The target is a PIN domain nuclease from Sulfolobaceae.

Target sequence: MSHSSGFLFDASALYSLMDYVDRVDFKKSYVLTLTFYEVGNAIWKSHYLHKKIKDPVALANLFRRLMRKFNVVDNPPLDGVMKVAVERGLTYYDASYAYVAGSFGLTLISRDRDLIEKAGATSLEDFVKTHLT

Starting minibinder: GLEKVKEVTKRAVAMMKSEGESFAELANKIKKIIDGVPPENLSDLIEFKIYILTQIFEFQEKKEAGESDEKLNEVLEEMQKIVEELQKAIN

Structure prediction before any mutation:
Amino acid sequence: MSHSSGFLFDASALYSLMDYVDRVDFKKSYVLTLTFYEVGNAIWKSHYLHKKIKDPVALANLFRRLMRKFNVVDNPPLDGVMKVAVERGLTYYDASYAYVAGSFGLTLISRDRDLIEKAGATSLEDFVKTHLT
Amino acid sequence: GLEKVKEVTKRAVAMMKSEGESFAELANKIKKIIDGVPPENLSDLIEFKIYILTQIFEFQEKKEAGESDEKLNEVLEEMQKIVEELQKAIN
């Protein structure tokens, strides 16, 4: 855990992590190329569907600045991810995180219940308590 | 709540203005935005948080480029306190 290569964050975790930017060790922090699309879609939904934000372009700019600090893992192999999806009962998107976390020896950080329960992810809340406070 | 956010923001604005004219425009902009947030308006609080975080990132980029000084560090600290109170008020 503390001796791992670092931490892999999904889109759900990044929304909250932004509040702790001054405390994050970005050299040990990873996201996927997939994560960019998930964040973009979440911002779009926040504006158009949930009507929680007024300026989605400003929020997108903020996430761009944050995510630029992370290590980005390129697309993992399709068949390897699918095998994880089948074996663990995960969606393909969730399995991509599980696959990369396993392959790189990273601790997956998420707020997604499926990732926590089925992929061994640490909740963002626990990560904050353990590593950022 | 919103009252604590306003209190912390007021302190930050005062500190920024006391540092001379370097941060006065930022301080005035921050004050204008928070003064315009109505009670119990979550969306306007989120927009204020986005604005403050954007300023924090811009200042951090200046620091990484070697433009850091003690005044910039003090402003960063105050803005982070605003974010902490915003997190509590939004959550």

All structures and binding effects here are computed predictions, so experiments might show something different.

Problem: What happens when the substitution L53A shortens a leucine in the binder's third helix?

Solution: Predicted binding is reduced, and L53 stays. The leucine rests against the target's hydrophobic M18 and L62, which alanine is probably too short to reach. The variant cannot be placed reliably on the target, so its contacts are unknown.

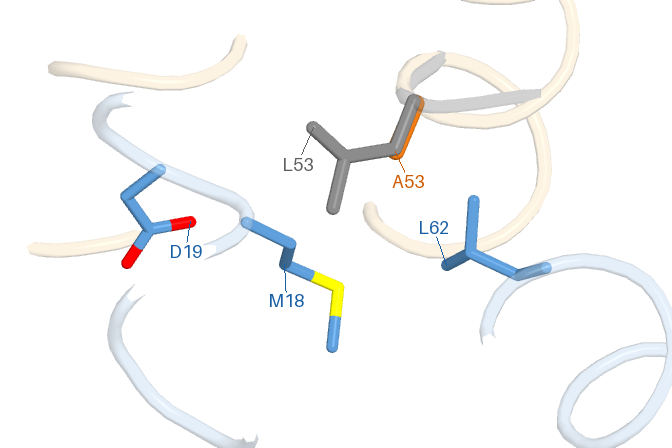
L53A beside target M18, D19 and L62, with the old side chain in gray, the new one in orange and target residues in blue. Throughout, dashed lines are the polar contacts of just the one model drawn; the discussion ignores those that don't recur across predictions.

Problem: How does Q80N, in the binder's fourth helix, compare with the starting design?

Solution: It leaves predicted binding unchanged and is not kept. Glutamine lies against target D22, while the shorter asparagine only grazes it. Binder S43 also loses its hydrogen bond to the backbone of target K52, apparently at little cost.

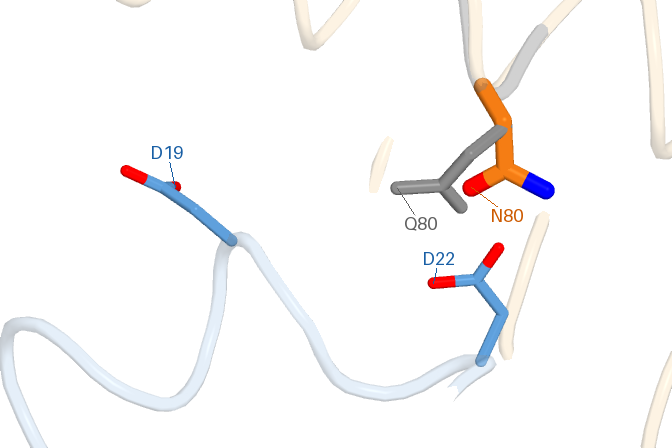
Q80N with target D19 and D22.

Problem: What does F57Q do, exchanging an aromatic ring for a polar amide in the third helix?

Solution: This variant has reduced predicted binding, so F57 remains. The ring touches target V21, L62, R65, L66 and K69, whereas glutamine retains only L62. Binder Q87 also stops leaning on target D19. An amide may be a poor match for the hydrocarbon surfaces around this position.

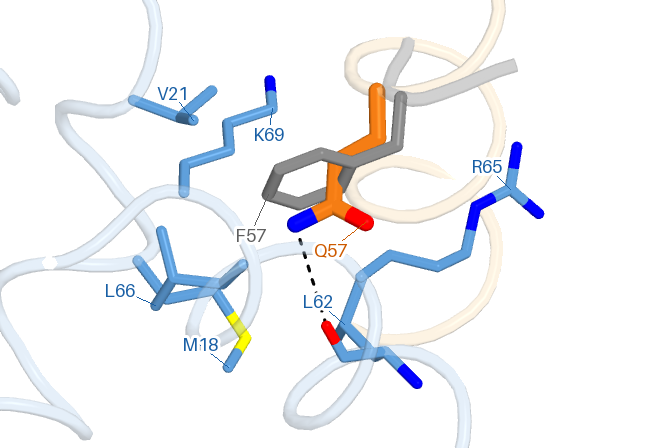
F57Q among target M18, V21, L62, R65, L66 and K69.

Problem: What is the effect of I46Y, earlier in the same helix?

Solution: Predicted binding is unchanged, and I46 is retained. Isoleucine just brushes target K52 and I53. The larger tyrosine settles against K52, but closer contact with this target loop seems to add little.

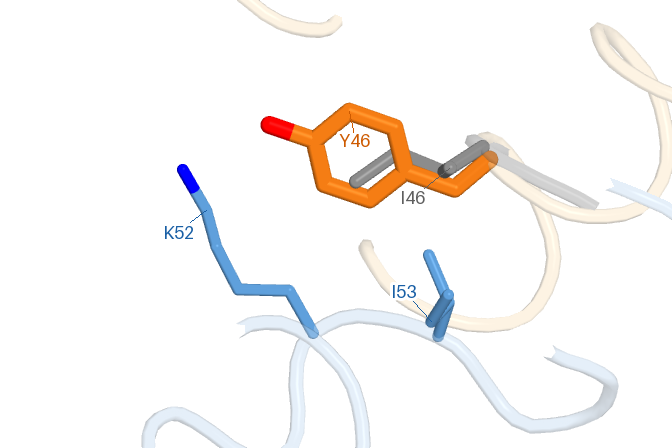
I46Y next to target K52 and I53.

Problem: How does the design respond to K49G, also in the third helix?

Solution: Predicted binding is greatly reduced, and the lysine stays. Binder K49 forms a salt bridge with target D19, and with glycine no dependable bound arrangement emerges. Glycine removes the positive charge and also tends to loosen helices, so either effect could contribute.

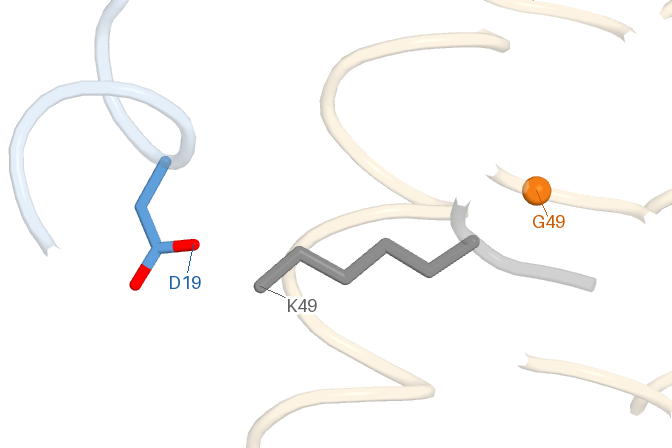
K49G with target D19.

Problem: Does adding a hydroxyl through F59Y, in the third helix, make a difference?

Solution: Predicted binding stays about level, so the substitution is dropped. Neither ring makes lasting contact with the target, which probably explains the indifference. The hydrogen bond from binder S43 to the target K52 backbone again disappears without evident penalty.

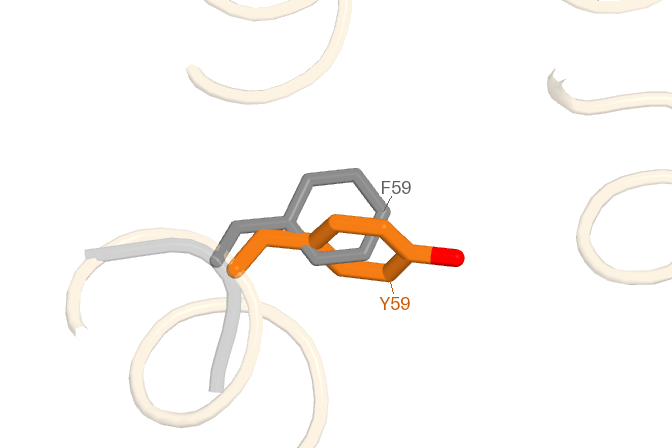
F59Y, with no target residue near enough to be shown.

Problem: What comes of Q80M, which puts methionine in the fourth helix?

Solution: Predicted binding is improved, making this the best design so far. Methionine lies against target D22 as glutamine does, and binder S43 loses its bond to the target K52 backbone, so the contacts do not explain the gain. A long nonpolar side chain may fit here more comfortably than the amide of either glutamine or asparagine.

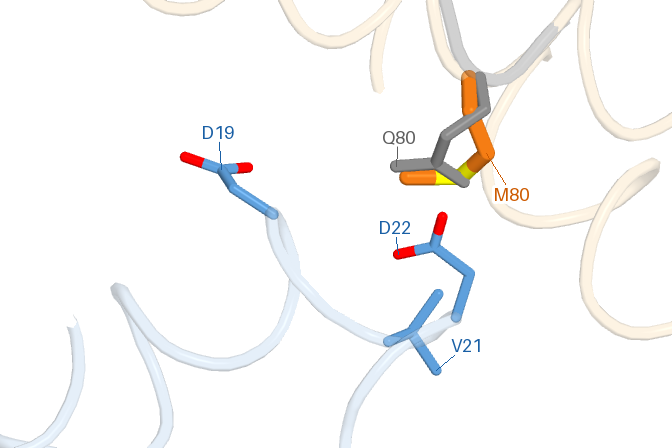
Q80M near target D19, V21 and D22.

Problem: With M80 carried forward, how does Q87K fare farther along the fourth helix?

Solution: The result is sharply reduced predicted binding, and Q87 stays. Both glutamine and lysine touch target D19 and hydrogen-bond to target Y20, leaving the loss unexplained. Placing a positive charge beside an acidic residue does not guarantee a benefit.

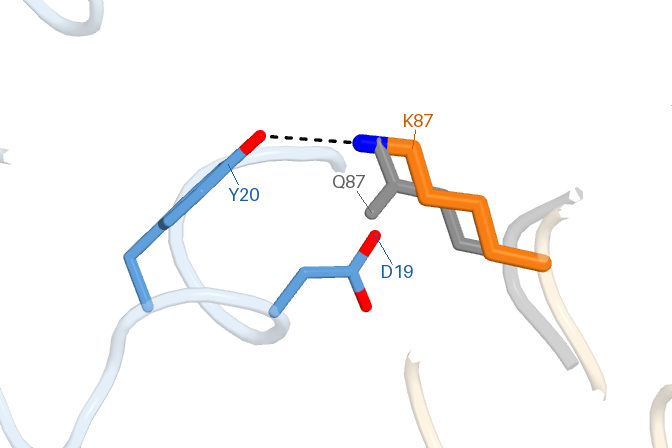
Q87K beside target D19 and Y20.

Problem: What follows when E47Q removes a negative charge from the third helix?

Solution: Predicted binding is unchanged, so E47 remains. Either side chain rests on target K54 and hydrogen-bonds to its backbone. Glutamine removes the close approach of like charges at target D55, but that repulsion appears to matter little.

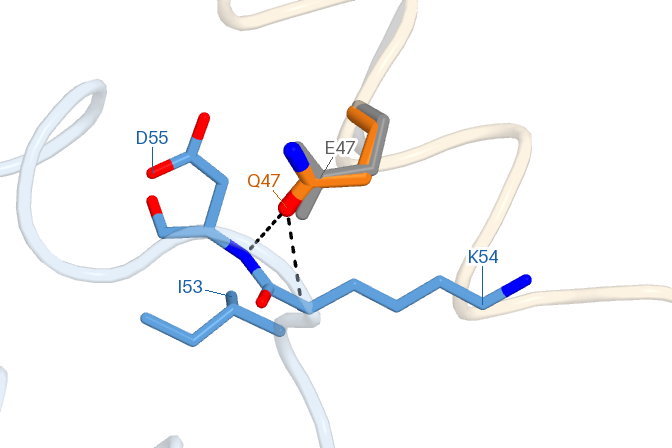
E47Q with target I53, K54 and D55.

Problem: How does V83A, in the fourth helix, compare with the best design so far?

Solution: It shows reduced predicted binding and is set aside. Valine sits against target D19, while alanine has no consistent contact. New packing between binder E58 and target R65 apparently fails to compensate.

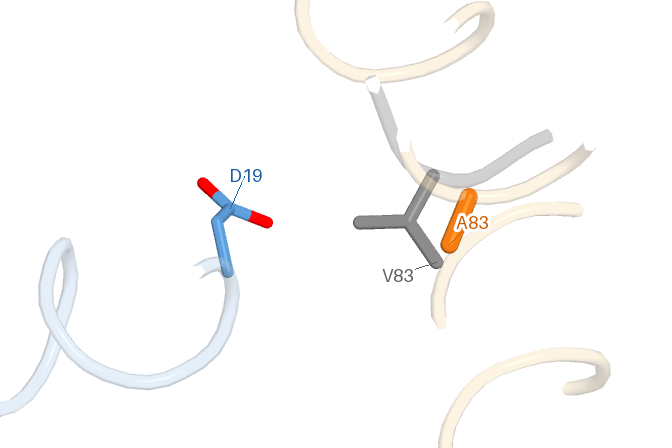
V83A with target D19.

Problem: What happens when F57V puts a small branched side chain in the third helix?

Solution: The variant has improved predicted binding and becomes the best design so far. Of the ring's contacts with target V21, L62, R65, L66 and K69, valine keeps only R65. However, binder Q60 gains hydrogen bonds to target K69 and the target V21 backbone, and binder E58 now nestles against target R65. A smaller residue may let its neighbors approach the target, and valine, unlike the glutamine tried earlier, keeps the position hydrophobic.

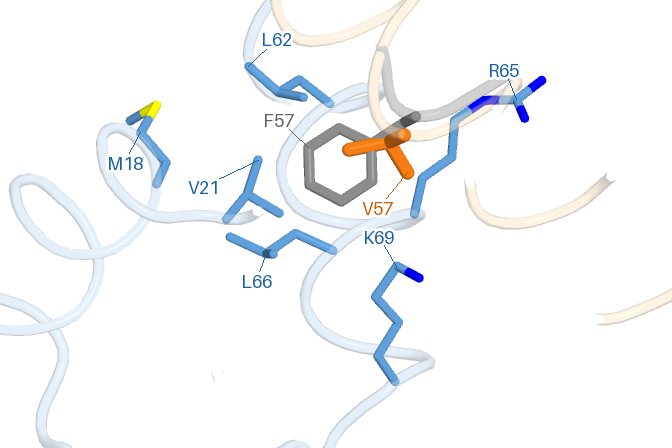
F57V among target M18, V21, L62, R65, L66 and K69.

Problem: With V57 and M80 in the binder, what does the extra carbon of V57I do?

Solution: It makes no appreciable difference to predicted binding, and valine is kept. Isoleucine reaches target V21, L62 and L66 as well as R65. Touching more residues does not by itself make a better design.

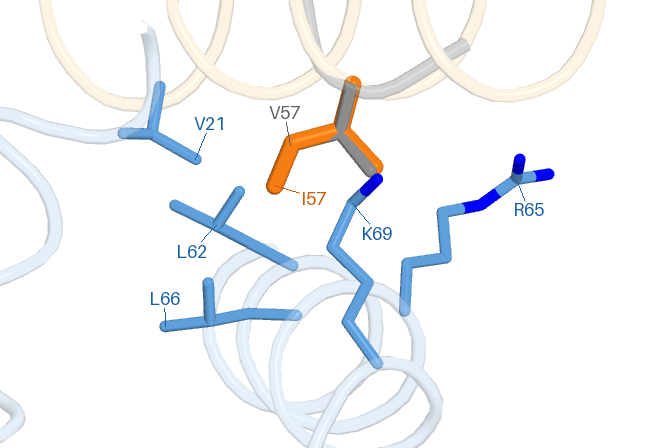
V57I among target V21, L62, R65, L66 and K69.

Problem: How does E47Q behave now that the third helix carries V57?

Solution: Once again predicted binding is unchanged, and E47 stays. Both side chains hydrogen-bond to the backbone of target K54 and D55 and lie against K54, with glutamine also resting on D55. These bonds seem not to need a charged partner.

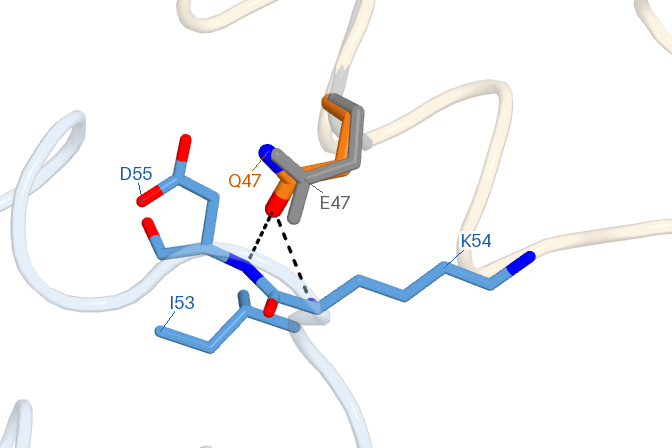
E47Q alongside target I53, K54 and D55.

Problem: And what does the fourth-helix substitution Q87K do in this newer design?

Solution: Predicted binding is reduced, so glutamine is retained. Here Q87 leans on target D19, whereas lysine finds no stable contact, and binder V83 also parts from D19. Those losses may contribute, although the earlier lysine variant suffers even with its contacts intact.

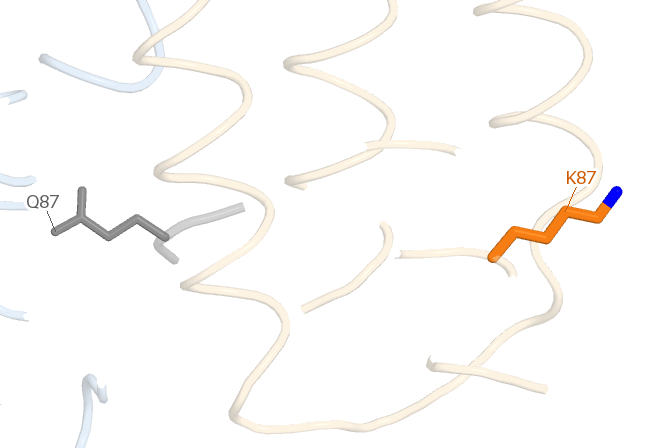
Q87K, with the old binder overlaid on the new pose and no target residue close enough to draw.

Problem: What is the effect of I90L, near the end of the fourth helix?

Solution: Predicted binding holds steady, and I90 remains. Neither residue engages the target consistently, so a change in branching probably goes unnoticed at the interface.

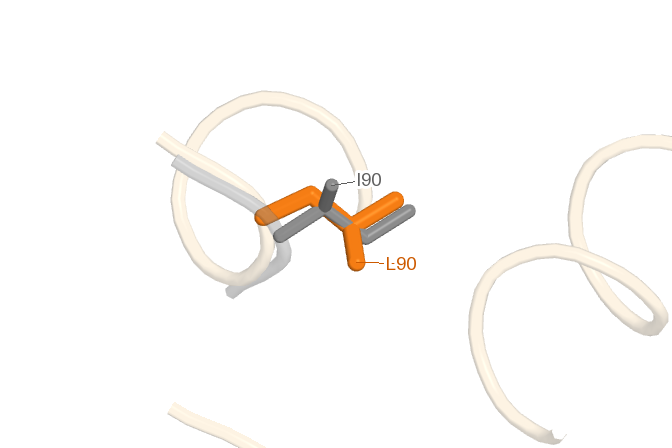
I90L, with no target residue within drawing range.

Problem: How does the design fare when I50F brings an aromatic ring into the third helix?

Solution: Its predicted binding is reduced, and I50 is kept. Isoleucine fits against target A58 and L59. Phenylalanine leaves A58 and touches target Y15, M18, I53, L59 and L62. Binder S43 also gains a hydrogen bond to the target K52 backbone, and binder E84 a salt bridge with target R23. The added contacts do not account for the decline, though the ring may be too bulky to fit without strain.

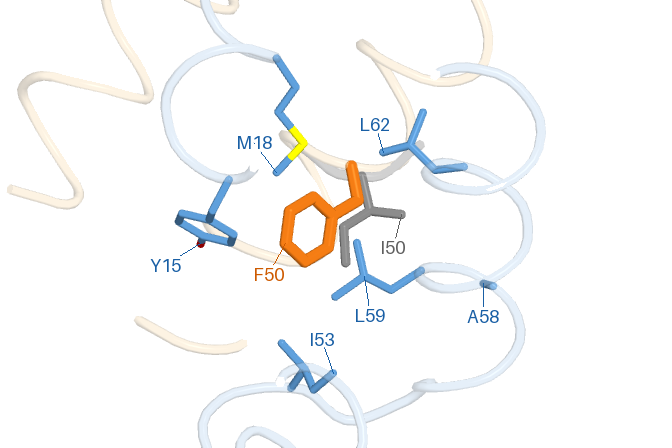
I50F among target Y15, M18, I53, A58, L59 and L62.

Problem: What results from reversing a third-helix charge with E58K?

Solution: Predicted binding is improved, and the substitution is adopted. Glutamate lies along target R65 and forms a salt bridge with it. Lysine keeps the packing but puts positive charge near that arginine, which is normally unfavorable. Meanwhile, binder E61 gains a salt bridge with target R68, and this rearrangement may outweigh the local repulsion.

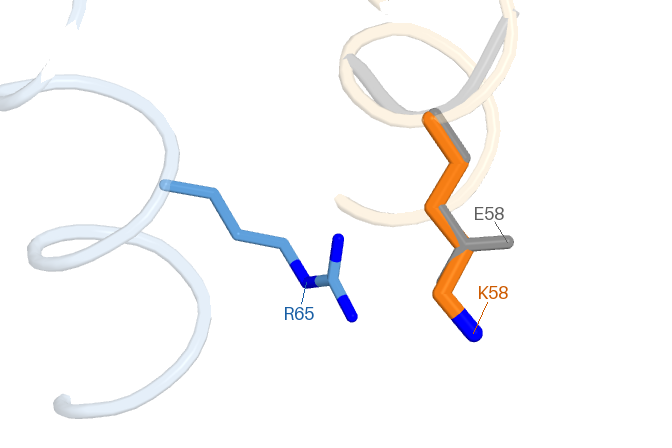
E58K beside target R65.

The best design overall combines F57V, E58K and Q80M, and its predicted binding is greatly improved over the start.

Final sequence: GLEKVKEVTKRAVAMMKSEGESFAELANKIKKIIDGVPPENLSDLIEFKIYILTQIVKFQEKKEAGESDEKLNEVLEEMMKIVEELQKAIN

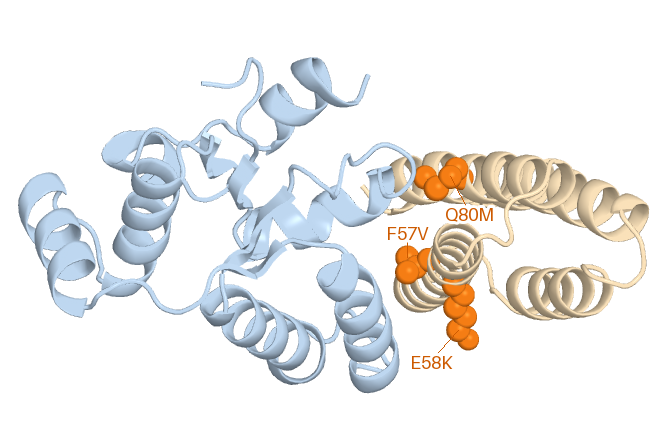
The whole final complex, with the target in pale blue, the binder in pale orange and the side chains changed by F57V, E58K and Q80M as orange spheres.

The predictions favor a binder whose third helix lays moderately sized hydrophobic side chains on the target: I50 against target A58 and L59, L53 against target M18 and L62, and valine or isoleucine at position 57 against target R65.

Polar residues surround these. Binder K49 pairs with target D19, and binder position 47 accepts glutamate or glutamine for bonding to the target backbone at K54 and D55. Lysine is preferred to glutamate at binder position 58, despite the nearby target R65. The final model also links binder D44 to target K54, binder Q60 to target V21 and K69, binder E61 to target R65 and R68, and binder E64 to target K69, although no variant tests these positions directly. On the fourth helix, the predictions favor M80 against target D22, V83 against target D19, and neutral Q87 beside target D19 and Y20.

They argue against trimming binder K49 to glycine or L53 and V83 to alanine, and against phenylalanine at position 50, glutamine at 57 or lysine at 87. A side chain's fit with its neighbors appears to matter more here than how many target residues it touches.